The target is a bacterial DUF4911 domain-containing protein.

Target sequence: MPKASTKRYYRIDRREVHFLKFILEGYSGVAVMRTLDPQNGFVVLYVSPGCEKEVDMILSDLKGQIRIEKAELLEREGL

Starting nanobody, numbered sequentially along the chain: QVQLQESGGGLVQPGGSLRLSCAASGRSISDSILSWFRQAPGKEREFVAVAGRRPGITFYADSVQGRFTVSRDDAKNTVYLQMNSLKPEDTAVYYCAILVVDEYDNEELYWGQGTQVTVSA

Modelled complex:
């Protein structure tokens, strides 16, 4: 059964965009990250099907070190 | 343009410790993301640890969490991996990797040539 990627929108510390991208893409390819607004740290994650819990765990582990906030407005607009 | 030289590998008994070093030349590592990967015989290369550009920002694979510590010494242009409580399944060639981000946010990844770590009773 084909499954579509899940989109998730976040605002993160813009200084750590490349760090998070490296982890998500280099760590078994659980998600692909695209920067929507580099100045304000808005990103979208395309989470691979079946990897939702792994991405949750990675983000949870990082929240003590990096500001990561859901970007609910961008999520509602589907960008 | 960036050259990486790992050292510190060797043969060690289970429960032992090793400290790997990766000396960089050709460019300062101060603005780079620094990482370690490993490849065991018959397996794909896997992530081990990464240190971000800012102090205290690190991430570890579950299999090494609590046993391995990545660190950097920007003055010596060197990244380290302290490996404690070593297990036979840690046996692998260990590679350091540096992610350089330029002023246009382009990324370039550089790899070392590897150092062998063997954990055997």

Everything said here about structure and binding comes from computed predictions, not measurements.

## Round 1

Q: Binder F59 (CDR2) rests against target I23, Y27, I58 and L62, and L99 (CDR3) against target F22. Is F59L with L99E likely to harm binding?

A: Yes, likely very harmful. No reliable binding arrangement emerges. Shrinking an aromatic anchor or putting a charge beside F22 could each be responsible.

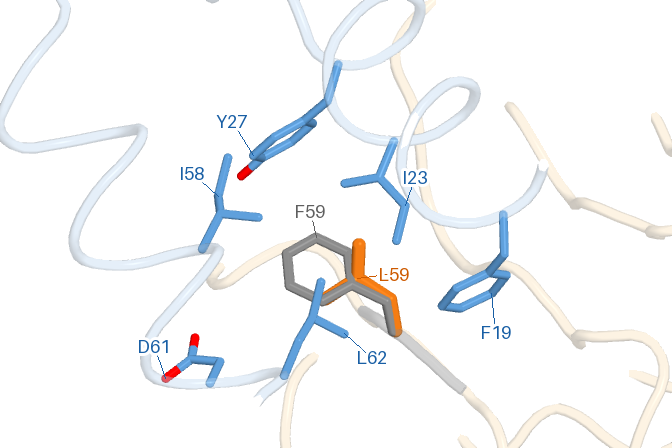
F59L laid onto the earlier pose near target F19, I23, Y27 and L62, with the old side chain gray, the new orange and target residues blue. Here and below, any dashes link polar atoms that lie close in one sampled model; some don't hold up in repeat predictions, and the text doesn't count them.

## Round 2

Q: Binder S35 (CDR1) touches target F22, and I57 (CDR2) meets target F19, Q65 and I66. S35A with I57S: keep or toss?

A: Toss; predicted binding worsens. A35 still reaches F22, but S57 only grazes F19 and Q65, and binder R54 loses its salt bridge to target D13. Lost hydrophobic bulk at 57 is a plausible cause.

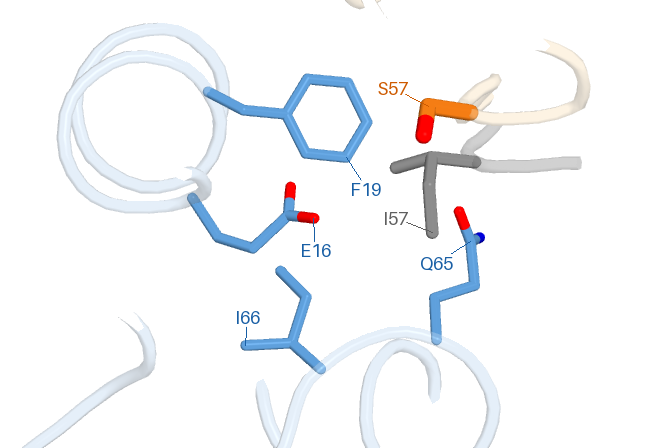
I57S beside target E16, F19, Q65 and I66.

## Round 3

Q: Binder V101 (CDR3) leans on target H18. Were the binder to carry V101I, how would it fare?

A: Likely better, so this becomes the working design. I101 also touches H18, and its extra carbon may cover the ring more fully.

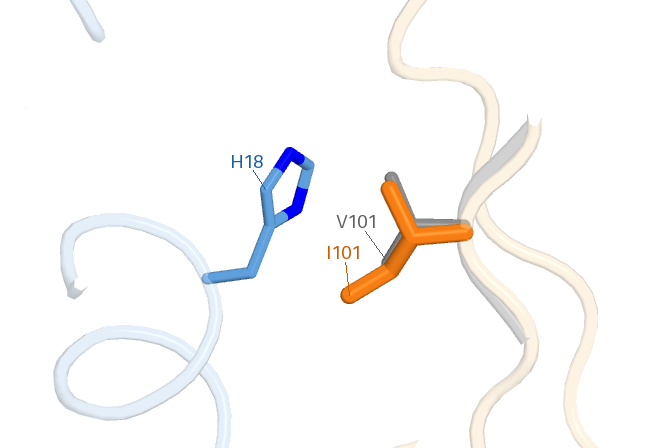
V101I beside target H18.

## Round 4

Q: Binder R53 (CDR2) only brushes target R15 and H18. Is R53Q enhancing, neutral or detrimental to affinity?

A: Predicted neutral, and the swap is not kept. Q53 is just as peripheral, which may explain why removing the charge matters little here.

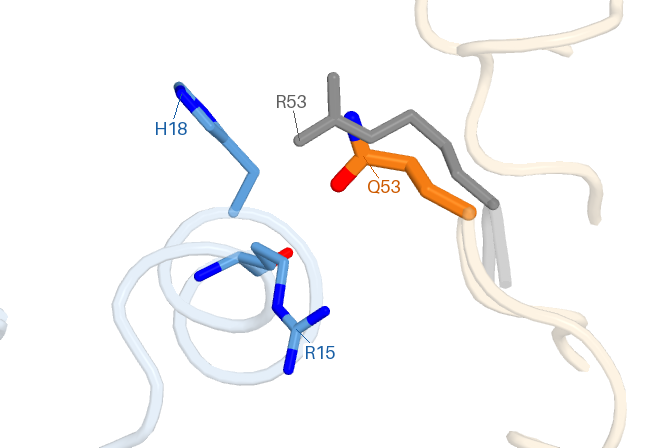
R53Q beside target R15 and H18.

## Round 5

Q: Binder I33 (CDR1) nestles against target H18, F19 and F22. Is binding impaired by I33T?

A: Yes, severely in the prediction, which finds no convincing complex. A smaller, more polar side chain may cover these rings too poorly in this design.

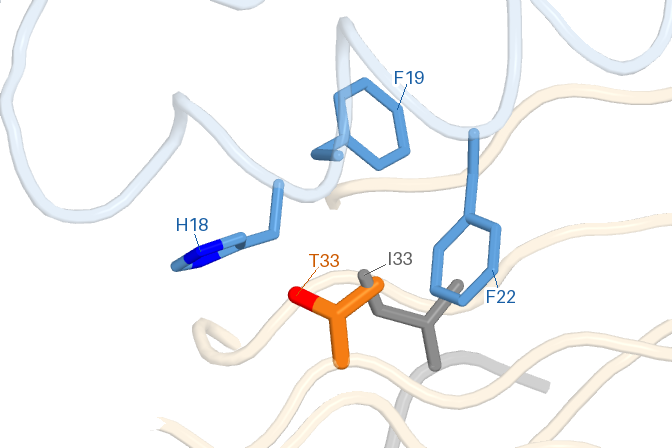
I33T with target H18, F19 and F22.

## Round 6

Q: Binder L99 lies against target F22. What's the binding verdict on L99I?

A: Unfavorable: much weaker predicted binding. I99 still touches F22, while binder F47 gains contact with it and V50 loses target I23. These changes hardly explain so large a drop, though branching nearer the backbone may disturb the fit.

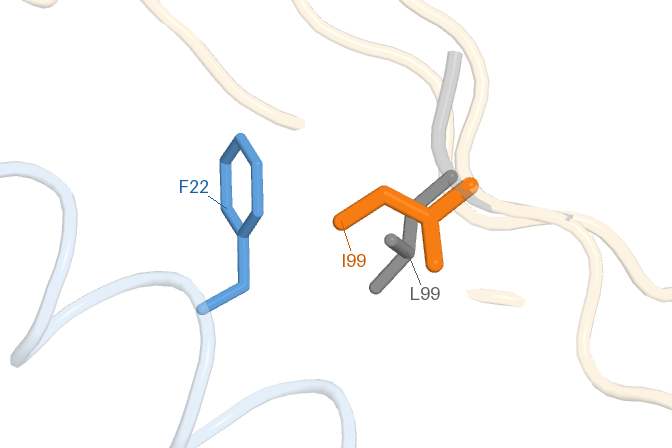
L99I beside target F22.

## Round 7

Q: Binder I33 contacts target H18, F19 and F22, and I101 contacts H18. Is I33T with I101F likely to harm binding?

A: Yes, likely very harmful. As with I33T alone, the binder finds no dependable placement, so the larger ring at 101 does not compensate by itself.

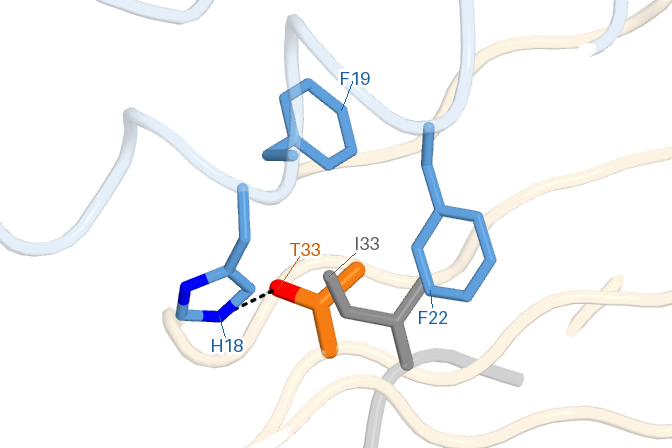
I33T with target H18, F19 and F22.

## Round 8

Q: Binder I33 and I101 sit as before, and I57 touches target E16, F19, Q65 and I66. I33T, I57L and I101F together: keep or toss?

A: Either; predicted binding is about unchanged, and the working design stays. T33 holds the old contacts, L57 keeps all but E16, and F101 extends from H18 to target T35 and P38. Adding I57L thus rescues the round 7 pair, perhaps by seating CDR2 differently.

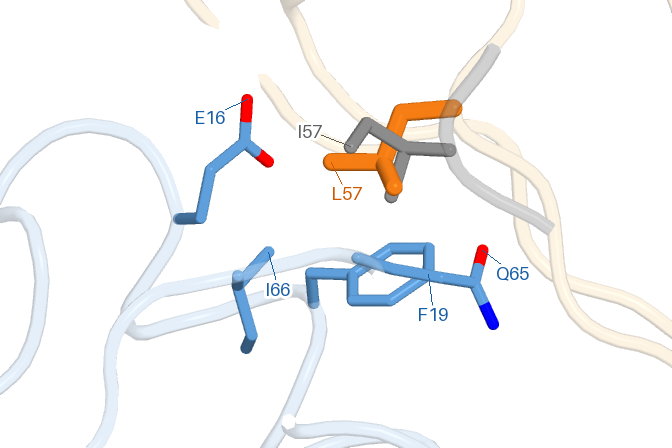
I57L beside target E16, F19, Q65 and I66.

## Round 9

Q: Binder I33 meets target H18, F19 and F22, R53 skims R15 and H18, and I101 meets H18. How would a binder carrying I33T, R53Q and I101F fare?

A: Likely better, and all three swaps enter the working design. T33 retains its partners, Q53 settles against R15, and F101 spans target R14, H18, T35 and P38.

R53Q, neutral alone, is the only difference from round 7. Removing a positive charge near target R15 may help once the other swaps adjust the fit.

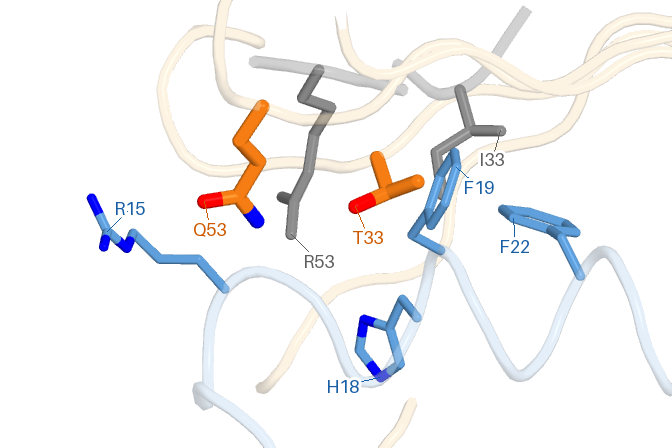
I33T and R53Q with target R15, H18, F19 and F22.

## Round 10

Q: Binder D105 (CDR3) forms a salt bridge with target R14, touches P38 and hydrogen-bonds to Q39. Is D105N enhancing, neutral or detrimental?

A: Predicted neutral, so D105 stays. N105 keeps only P38, while binder F47 and D62 gain contacts with target Y27. Those gains may offset the loss, or the salt bridge may contribute little.

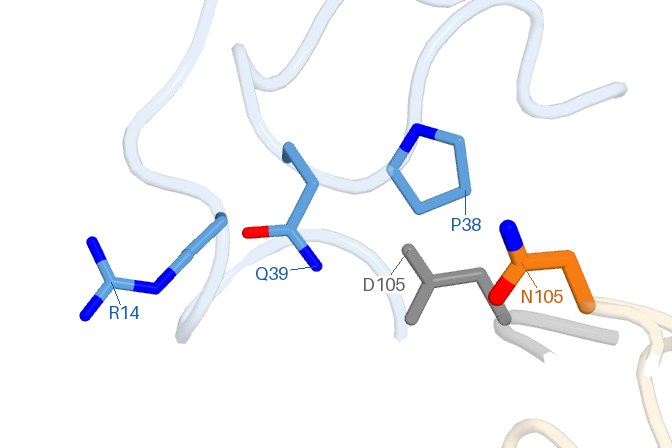
D105N beside target R14, P38 and Q39.

## Round 11

Q: Binder V50 (CDR2) sits against target F19, F22 and I23, and L109 (CDR3) against F22. Is binding impaired by V50L with L109W?

A: Yes, greatly, according to the prediction. Both larger residues keep their partners, but the binder shifts and its T33 loses H18, F19 and F22. Extra bulk at either position may pry the surfaces apart.

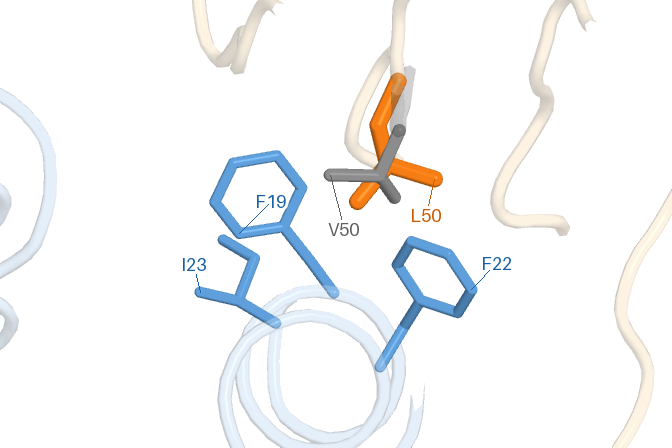
V50L beside target F19, F22 and I23.

## Round 12

Q: Binder I57 touches target F19 and Q65, while E103 (CDR3) has no lasting target contact. What's the verdict on I57L with E103R?

A: Favorable: stronger predicted binding, and both swaps join the working design. L57 adds target I66, while R103 still has no consistent partner. Better hydrophobic fit at 57 would agree with round 8, but the charge reversal could also contribute.

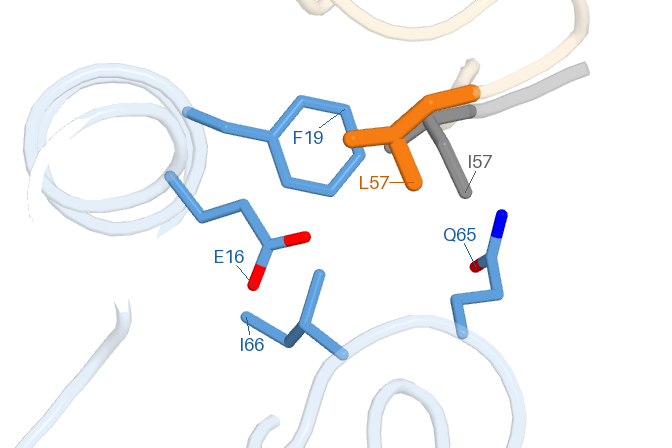
I57L beside target E16, F19, Q65 and I66.

## Round 13

Q: Binder G52 (CDR2) lies just within reach of target F19. Is G52S likely to harm binding?

A: Yes, likely harmful. S52 presses against F19, but binder T58 loses its backbone hydrogen bond to target Q65, and F47 loses target I23. Even a small side chain may displace this loop.

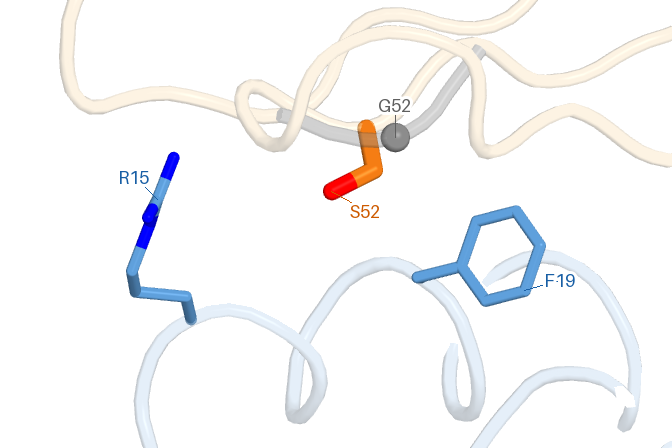
G52S beside target R15 and F19.

## Round 14

Q: Binder S35 contacts target F22, which I98 (CDR3) only grazes. S35Y with I98A: keep or toss?

A: Toss; predicted binding worsens sharply, with no trustworthy arrangement. Tyrosine may crowd F22, or alanine may leave CDR3 less supported.

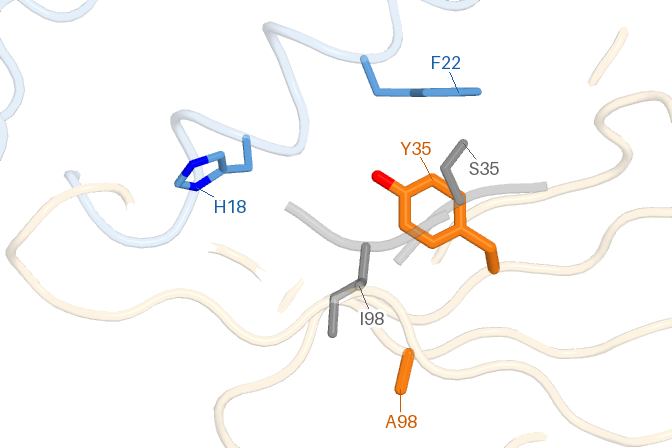
S35Y and I98A with target H18 and F22.

## Round 15

Q: Binder V50 touches target F19, F22 and I23. Were the binder to carry V50Y, how would it fare?

A: Likely far worse. No credible complex forms, probably because tyrosine overfills a space suited to valine. This fits the suspicion of crowding in round 11.

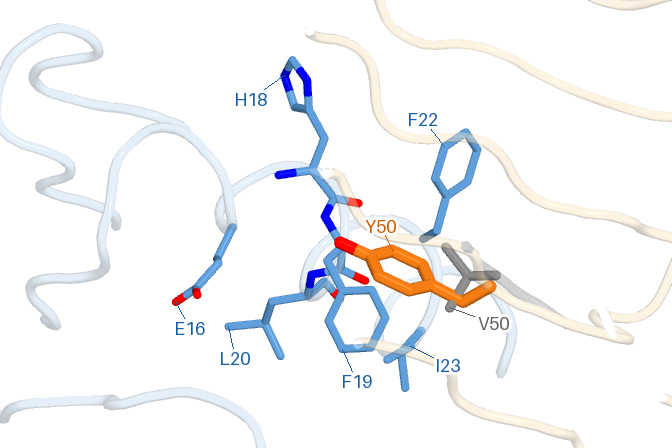
V50Y laid onto the earlier pose among target residues including F19, F22 and I23.

## Round 16

Q: Binder S35 touches target F22, and L57 meets F19, Q65 and I66. Is S35G with L57R enhancing, neutral or detrimental?

A: Predicted detrimental. R57 keeps those partners and adds a salt bridge to target E16 and a hydrogen bond to the Q65 backbone. However, G35 nearly loses F22, and binder R54 loses its own bond to Q65. The new polar contacts may not repay these losses, though neither swap is tested alone.

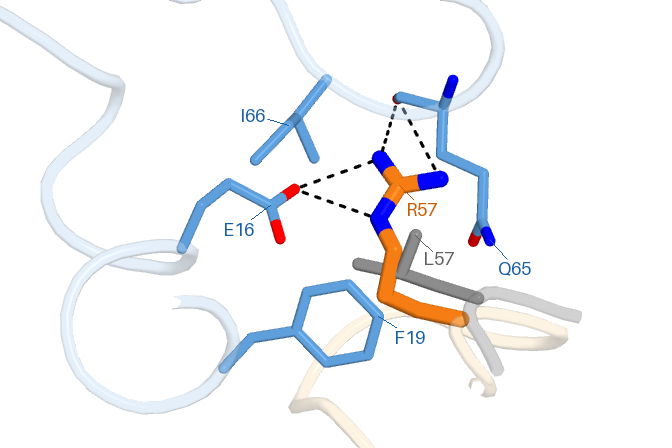
L57R beside target E16, F19, Q65 and I66.

## What the target wants

The best design comes from round 12. It carries I33T, R53Q, I57L, V101F and E103R, and is predicted to bind far better than the start, with a confidently modelled interface.

Final sequence: QVQLQESGGGLVQPGGSLRLSCAASGRSISDSTLSWFRQAPGKEREFVAVAGQRPGLTFYADSVQGRFTVSRDDAKNTVYLQMNSLKPEDTAVYYCAILVFDRYDNEELYWGQGTQVTVSA

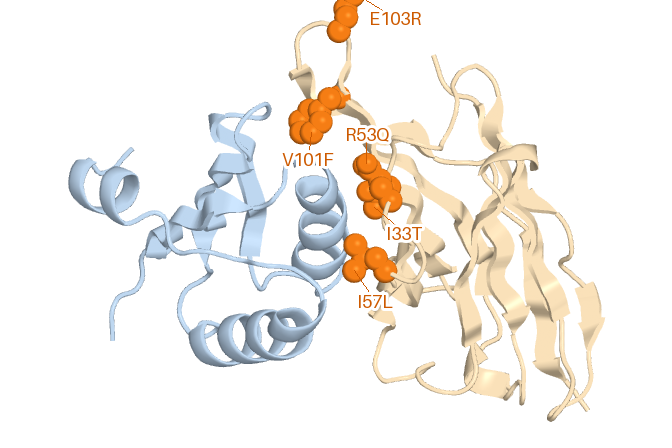
The final complex, with the target pale blue, the binder pale orange and side chains that differ from the start as orange spheres.

The predictions favor close, mostly hydrophobic coverage of the target's helical H18, F19, F22 and I23. On the binder, that means compact residues at 35 and 50, glycine at 52, leucine rather than isoleucine at 99, and retaining F59 and L109. They also favor leucine at 57, facing target F19, Q65 and I66, and phenylalanine at 101, reaching from H18 toward P38, both in combination with other swaps. Threonine at 33 is tolerated only in designs that also carry F101 and either Q53 or L57.

Around this core, binder R54 pairs with target E16 and binder T58 hydrogen-bonds to target Q65, while the charge at binder 105 appears dispensable. The predictions argue against added bulk at 50 or 52 and, less firmly because the swaps come in pairs, against large residues at 35 or 109 and polar ones at 57 or 99.